Q: What surface of the target does this nanobody cover, starting from these sequences?

Target, a DUF2922 domain-containing protein from Vagococcus: MYESISKKLQLIFVNGAGSSNTISPRLFREELTSPEVQSWMDRFCELGLFYSTDKQMPLYTEKKAARIVETKTTEIFNVSKDGDSPELG

Starting nanobody: QVQLVESGGGLVQAGDSLRLSCAASGLTSYILAMGWFRQAPGREREFVASILYNGPTSYGTDSVKGRFAISRDNAKNTMYLQMNSLKPEDTAVYYCAALVFPDGYNLYSYWGQGTQVTVSS

A model of the two together, with the target as the first chain:
């Protein structure tokens, strides 16, 4: 068996229609603090630069939440990878 | 850290076109947006255009939006600014900038050295 863990940062904003829009940085440092992330998201909203062209509404008006989502995958087998793969517990 | 190198500037006549390029290197996976700013002598730096990592674009004025187009080649970490129907008032140093999470109070925290665009009448 093979086991992997991936982490995804989600920066969740409210758009001009009251729905959510998310930015997911591809890389981020592990020691992010709540005040730091909140401050960045507030300043990103203050840019006011990005709009939906077909709805003529802002995409990032207010911060909503930020979270790190971990996905643990336990692969029981994979014929494409299994040859000399180590056993995973 | 991210390094940005602009190219494609030069001297042209009114009505001509230029395409500016900005190549990014270093920790490019941290880049959330790239953009163009310009500064004419004696004036404050002006936002021209930006493109977010997931596609949305923004332009500083209606005049720029009708003549300039920003685009990005993610495989090459390169952003482009196609400038059409150039006017003498477009004369400026054009700077490439990158917005990197969660750096800095000035969101666009990485800057190139600039490339001169001069439009003669």
């Amino acid at each position: 068996m093979y086991e992997s863990i991936s982490k995804k940062l989600q920066l969740i904003f409210v758009n001009g229609a009251g729905s959510s829009n998310t930015i997911s940085p591809r890389l981020f440092r592990e020691e992010l603090t709540s005040p730091e992330v909140q401050s960045w998201m507030d300043r990103f909203c203050e840019l006011g630069l990005f709009y939906s062209t077909d709805k003529q509404m802002p995409l990032y008006t207010e911060k909503k939440a930020a979270r790190i989502v971990e996905t643990k995958t336990t692969e029981i087998f994979n014929v494409s990878k299994d040859g000399d793969s180590p056993e995973l517990g | 850290q991210v390094q940005l190198v602009e190219s494609g500037g030069g001297l042209v006549q009114a009505g001509d076109s230029l395409r500016l390029s900005c190549a990014a290197s270093g920790l490019t996976s941290y880049i959330l947006a790239m953009g163009w700013f310009r500064q004419a002598p004696g004036r404050e730096r002006e936002f021209v255009a930006s493109i977010l990592y997931n596609g949305p674009t923004s332009y500083g004025t209606d005049s720029v939006k009708g003549r300039f187009a920003i685009s990005r080649d993610n495989a090459k970490n390169t952003m482009y600014l196609q400038m059409n129907s150039l006017k003498p008032e477009d004369t400026a140093v054009y700077y490439c900038a990158a917005l990197v999470f969660p750096d800095g109070y000035n969101l666009y925290s990485y800057w190139g050295q600039g490339t001169q665009v001069t439009v003669s009448s």

A: A largely hydrophobic patch: the target's helix bearing Trp40, Arg43 and Phe44, strand residues Leu9, Leu11 and Ile23, and loops around Pro25 and Phe50. All structures and binding changes here are computed, and none is confirmed by measurement. Numbering runs sequentially along each chain, not by an antibody scheme. Mutated residues are the binder's, and the residues they touch are the target's.

Q: The first mutant changes Pro56 to Ile in CDR2 and Tyr108 to Trp in CDR3. Pro56 grazes Phe50, and Tyr108 rests on Leu49. Hypothetically, would binding be worse or better?

A: Better, by prediction, so this becomes the baseline, the best design so far. Ile56 packs on Phe50 and Leu59, while Trp108 only brushes Leu47 and Leu49. Fuller hydrophobic packing at 56 may help, though neither mutation is tested alone.

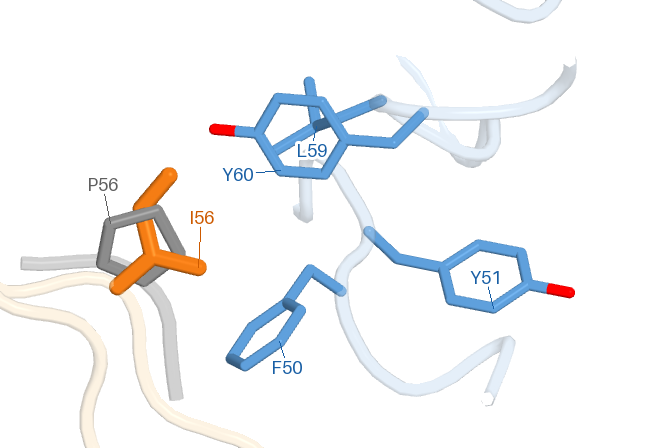
Pro56 to Ile near Phe50 and Leu59, with the old side chain gray, the new one orange and target residues blue. Dashes in these pictures mark polar contacts in a single prediction; some don't hold up in repeat predictions, and the text doesn't count them.

Q: Tyr30 in CDR1 lies against Leu27 and Phe28, and Pro102 in CDR3 against Leu32. How would Tyr30 to Asp with Pro102 to Leu change the interaction?

A: It is predicted to strengthen it, and both carry forward. Asp30 keeps Leu27, and Leu102 reaches Glu36 and Trp40. Better coverage of the helix may outweigh the lost hydrogen bond from binder Gly104 to Arg43.

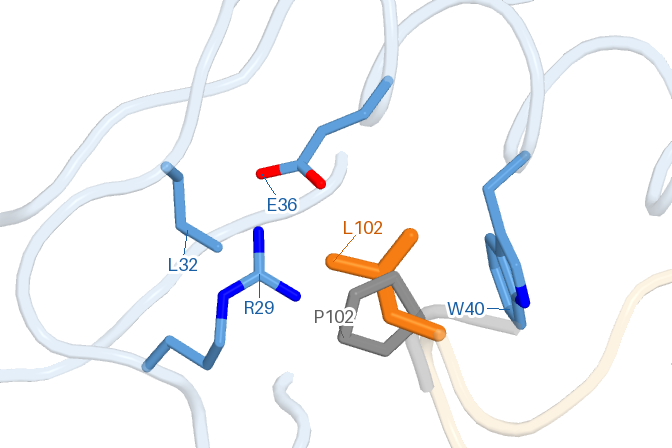
Pro102 to Leu beside the target's Leu32, Glu36 and Trp40.

Q: Next come Leu32 to Met, Tyr53 to Asn, Leu99 to Phe and Val100 to Pro. Leu32 touches Ile23, Pro25 and Trp40; Tyr53 touches Ile23 and hydrogen-bonds to Ser24's backbone; Leu99 meets Trp40 and Phe44; Val100 grazes Trp40. How should this rank against the baseline?

A: Far above it in predicted binding, making it the new baseline. Met32 adds Ser24, Asn53 preserves the tyrosine's contacts, Phe99 adds Arg43 and Leu47, and Pro100's backbone hydrogen-bonds to Trp40. Binder Asp30 now engages Pro25 and Arg26 too. Larger hydrophobic side chains and a stiffer CDR3 plausibly improve the fit together.

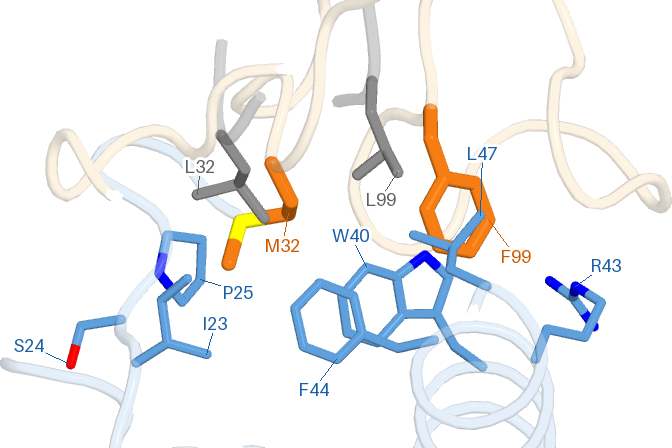
Leu32 to Met and Leu99 to Phe around Pro25, Trp40 and Phe44.

Q: Consider Asp30 to Tyr, Met32 to Leu, Phe99 to Leu and Trp108 to Gln. Asp30 forms a salt bridge with Arg26, Met32 spans Ile23 to Pro25, Phe99 lies on the helix, and Trp108 touches Leu47. Worse or better?

A: Far worse in the prediction. Tyr30 holds only Leu27, Leu32 loses Ser24, Leu99 loses Arg43, and Gln108 finds no lasting partner. Losing both charge pairing and packing probably explains it.

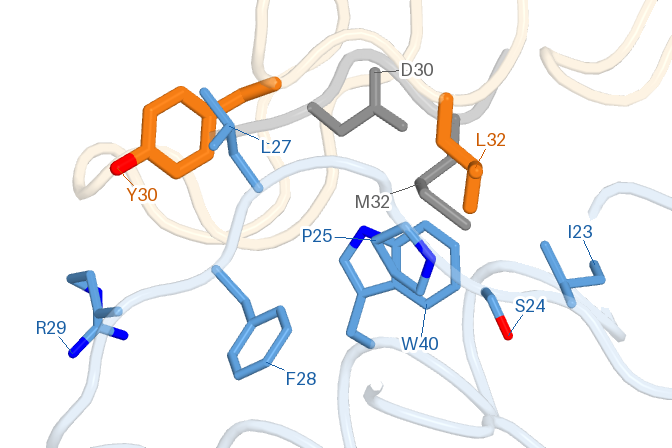
Met32 to Leu and Asp30 to Tyr near Ser24, Pro25 and Leu27.

Q: What would Ser29 to Phe, Met32 to Leu, Pro100 to Val and Leu102 to Val do? Ser29 skims Leu27, Met32 touches Ser24, Pro100 bonds to Trp40, and Leu102 covers Glu36, Val37 and Trp40.

A: They are expected to weaken binding greatly. Phe29 and Val102 make no stable contact, Leu32 drops Ser24, and Val100 loses the hydrogen bond. Valine at 102 may be too short to reach the helix.

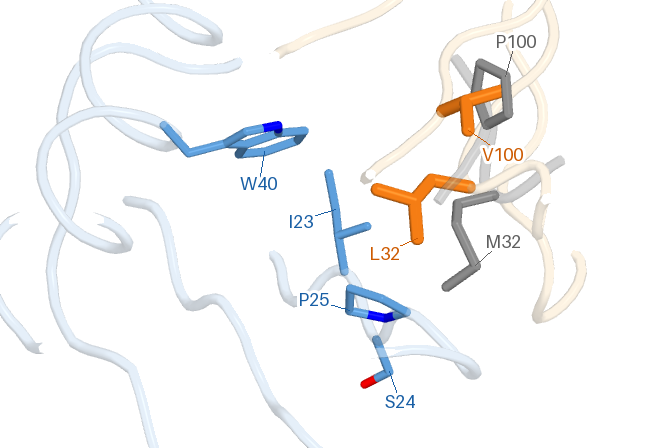
Met32 to Leu and Pro100 to Val near Ser24 and Trp40, with the old binder laid onto the new pose.

Q: Where would Met32 to Ile with Ser58 to Arg rank? Met32 covers Ile23 to Pro25 and Trp40; Ser58, in CDR2, touches Phe50 and hydrogen-bonds to Leu49's backbone.

A: Below the baseline, as modelled. Ile32 trades Ser24 for Phe44, and Arg58 rests on Leu49 and Tyr51 without that bond. Unbranched methionine and small serine may each fit their sites more closely.

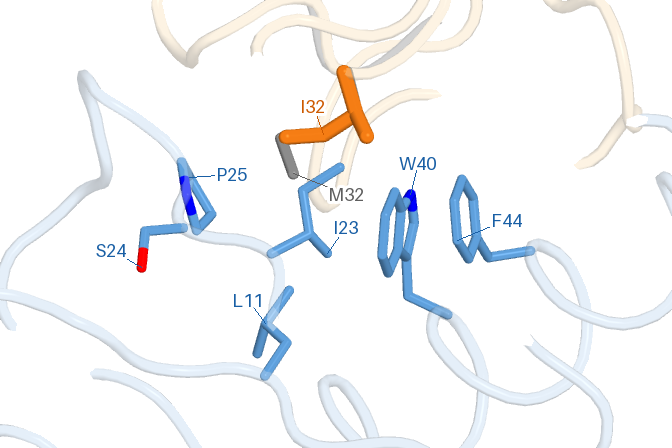
Met32 to Ile among Ile23, Ser24, Trp40 and Phe44.

Q: Take Asp30 to Pro, Phe99 to Trp, Phe101 to Leu and Leu107 to Tyr. Asp30 pairs with Arg26, Phe99 covers Trp40 and Phe44, Phe101 nestles among Leu9, Leu11, Pro25, Phe28 and Trp40, and Leu107 touches Arg43 and Glu46. Would binding suffer or improve?

A: It is predicted to suffer badly. No reliable binding arrangement emerges, so contacts cannot explain it. Leucine might underfill the pocket around binder position 101, but any of these mutations could contribute.

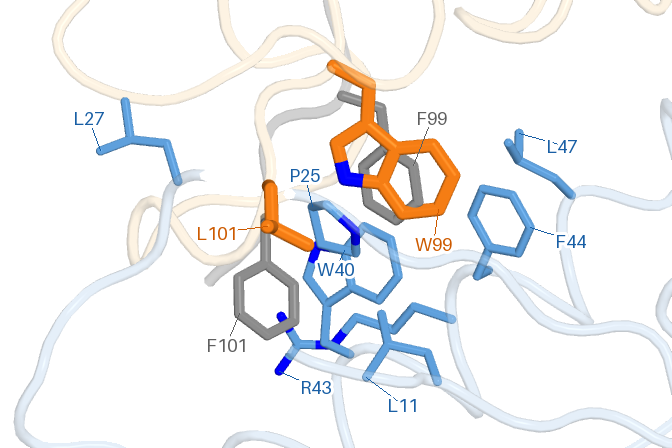
Phe101 to Leu and Phe99 to Trp near Leu11, Trp40 and Phe44.

Q: How about Asp30 to Tyr, Met32 to Leu, Phe99 to Leu and Pro100 to Val? The current residues contact Arg26, Ser24, Arg43 and Trp40, respectively.

A: That would weaken the modelled interaction. These starting residues give up the salt bridge, the Ser24 and Arg43 packing, and the bond to Trp40. Tyr30 regains Phe28, apparently too little to compensate.

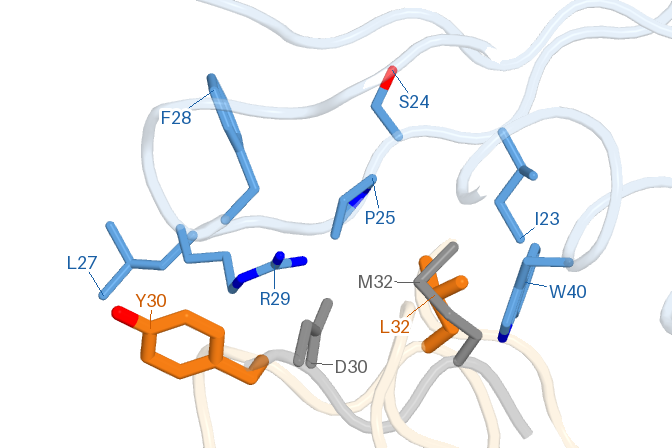
Met32 to Leu and Asp30 to Tyr beside Ser24, Leu27 and Phe28.

Q: Now Asp30 to Pro, Asn53 to Asp, Asn54 to Asp and Ile56 to Gln. Asp30 binds Arg26, the asparagines flank Ile23 and hydrogen-bond to Ser24 and Tyr60, and Ile56 covers Phe50 and Leu59. Where does this stand?

A: Far below the baseline in predicted binding. Pro30 keeps only Leu27, both aspartates barely reach the target, and Gln56 swaps its packing for a hydrogen bond to Tyr60. Charges beside hydrophobic Ile23 may be costly, on top of the lost salt bridge.

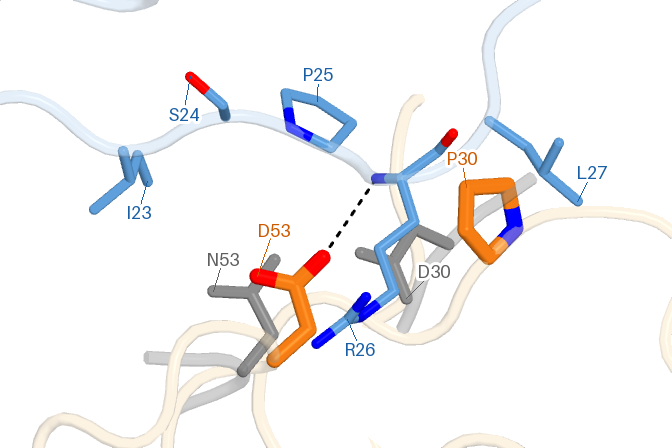
Asp30 to Pro and Asn53 to Asp along Ile23 to Leu27.

Q: Leu52 in CDR2 contacts Ile23, Phe44, Phe50 and Tyr60, and Leu107 contacts Arg43 and Glu46. Would Leu52 to Val with Leu107 to Asp make a worse binder or a better one?

A: Worse, computationally. Asp107 gains a salt bridge with Arg43, but Val52 retains only Phe50. The new charge pair, on a helix also carrying Glu46, seemingly cannot repay the lost packing.

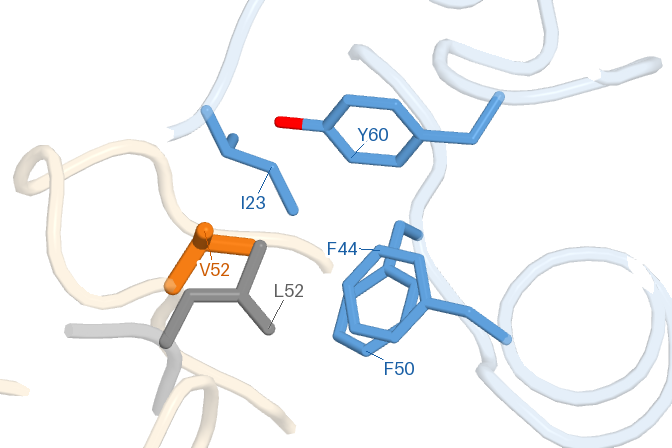
Leu52 to Val among Ile23, Phe44, Phe50 and Tyr60.

Q: What follows from Ile56 to Tyr, Phe101 to Trp, Leu102 to Met and Tyr105 to Glu? Ile56 covers Phe50 and Leu59, Phe101 fills its pocket, Leu102 lies on the helix, and Tyr105 grazes Arg43.

A: A large predicted weakening. Tyr56 loses Phe50, Trp101 adds the target's Leu32 and Val37, and Met102 and Glu105 keep their predecessors' contacts. This hardly explains such a drop, though the bulkier Trp101 might displace the binder, whose Asp30 loses Leu27.

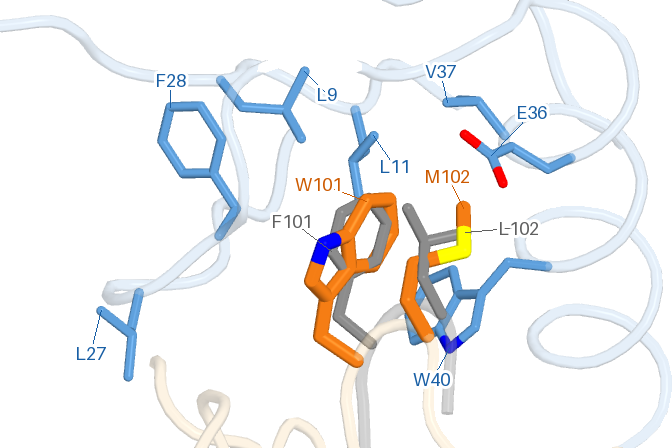
Phe101 to Trp and Leu102 to Met near Leu9, Leu11, Val37 and Trp40.

Q: How would Ile56 to Leu with Phe101 to Ile rank? Again, Ile56 sits on Phe50 and Leu59, and Phe101 in the pocket beside Trp40.

A: Far lower by prediction, with no dependable model of the complex. As in the mutant with Leu101, losing the aromatic ring is a plausible cause, but Leu56 cannot be ruled out.

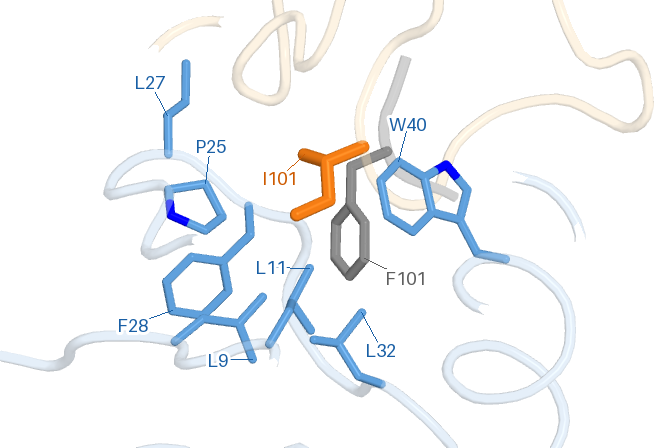
Phe101 to Ile among Leu9, Leu11, Phe28 and Trp40.

Q: Binder Leu27 in CDR1 grazes the target's own Leu27, and Ser50 in CDR2 touches Phe50. Would Leu27 to Met with Ser50 to Gly be worse or better?

A: Neither: predicted binding is about the same, and the baseline stays. Met27 and Gly50 only brush those same partners, suggesting that neither side chain bears much load.

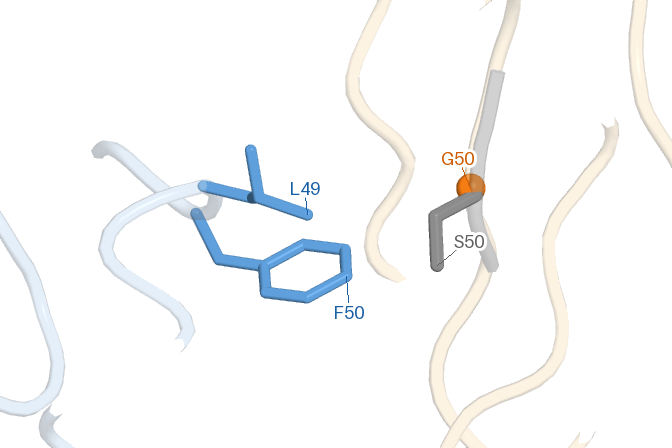
Ser50 to Gly beside the target's Leu49 and Phe50.

Q: Asn54 touches Ile23 and hydrogen-bonds to Tyr60, while Pro100 bonds to Trp40. How would Asn54 to Asp with Pro100 to Asp affect the interaction?

A: It would sharply weaken it, according to the prediction. Both aspartates make only glancing contact, and those hydrogen bonds vanish, as do binder Asp30's bonds to the target backbone. Charge probably suits these hydrophobic surroundings poorly.

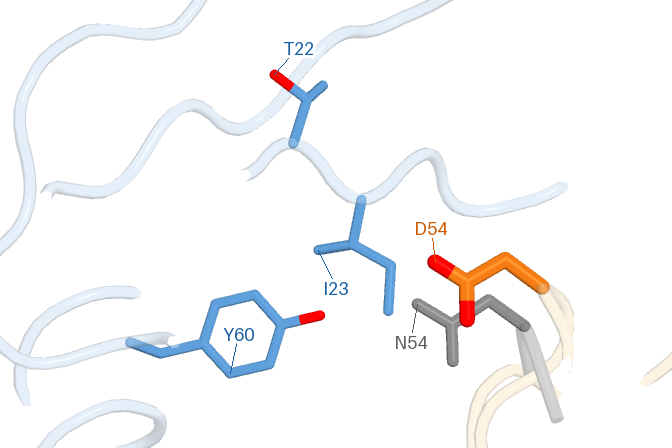
Asn54 to Asp near Thr22, Ile23 and Tyr60.

Q: Where would Thr28 to Tyr, Met32 to Leu, Ser58 to Asp and Gly104 to Trp fall? Thr28 skims Leu27, Met32 touches Ser24, and Ser58 and Gly104 hydrogen-bond to Leu49 and Arg43, respectively.

A: Far beneath the baseline in modelled binding. Tyr28 finds no stable partner, Leu32 loses Ser24, Asp58 bonds to Phe50's backbone instead, and Trp104 touches Glu36 without bonding to Arg43. CDR2 also releases Ile23, suggesting a shifted fit.

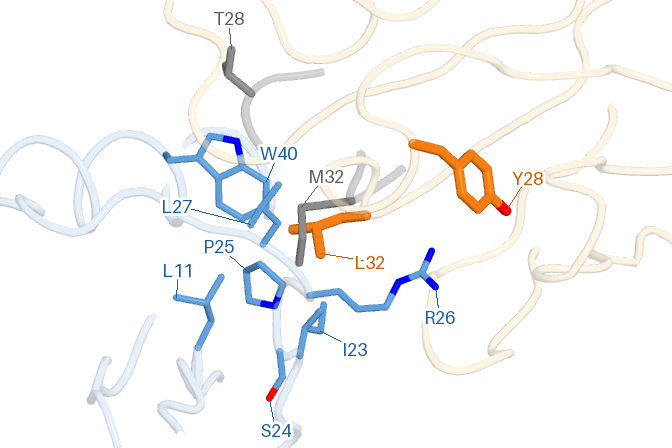
Met32 to Leu and Thr28 to Tyr near Ile23, Ser24 and Leu27.

Q: Thr28 skims Leu27, while Asp30 pairs with Arg26 and hydrogen-bonds to that loop's backbone. Would Thr28 to Asp with Asp30 to Ile hurt or help?

A: It is predicted to hurt greatly. Both new residues merely graze Leu27. An acid at 28 apparently cannot replace one positioned to meet Arg26.

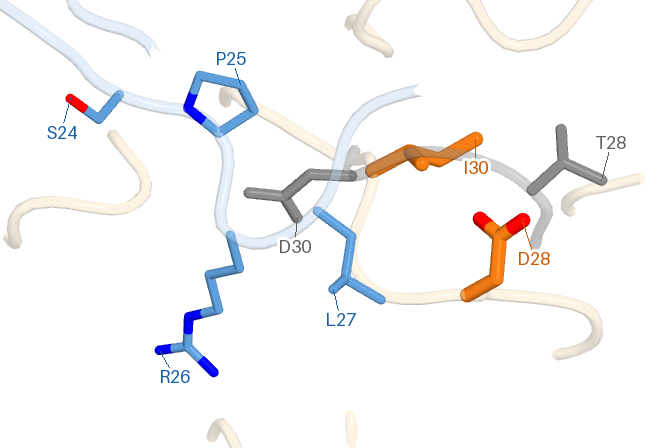
Asp30 to Ile and Thr28 to Asp beside Pro25, Arg26 and Leu27.

Q: Which design comes out best overall?

A: The third mutant, predicted to bind far better than the start, with a confidently modelled interface. It carries Asp30, Met32, Asn53, Ile56, Phe99, Pro100, Leu102 and Trp108.

Final nanobody: QVQLVESGGGLVQAGDSLRLSCAASGLTSDIMAMGWFRQAPGREREFVASILNNGITSYGTDSVKGRFAISRDNAKNTMYLQMNSLKPEDTAVYYCAAFPFLDGYNLWSYWGQGTQVTVSS

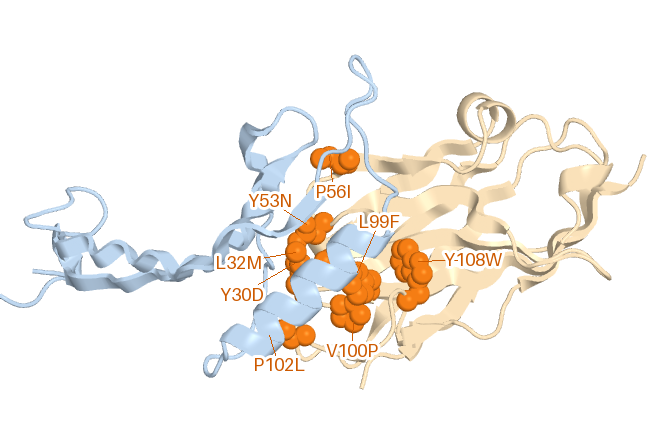
The whole final complex, with the target pale blue, the binder pale orange and side chains that differ from the start as orange spheres.

Q: What does this target want from a binder?

A: The predictions favor a hydrophobic center: binder Phe101 in the pocket by Leu9, Leu11 and Trp40, Phe99 and Leu102 along the helix, and Pro100 bonding to Trp40. Flexible Met32 covers Ile23 to Pro25, while aliphatic Leu52 and Ile56 cover Phe50. Around this, they favor binder Asp30 facing Arg26, neutral asparagines at 53 and 54, and small residues at 58 and 104.

They disfavor resizing Phe101, shortening Leu52 or Leu102, removing the acid at 30, and adding acids at 53, 54 or 100. Because every mutant combines changes, each single-position preference remains an inference.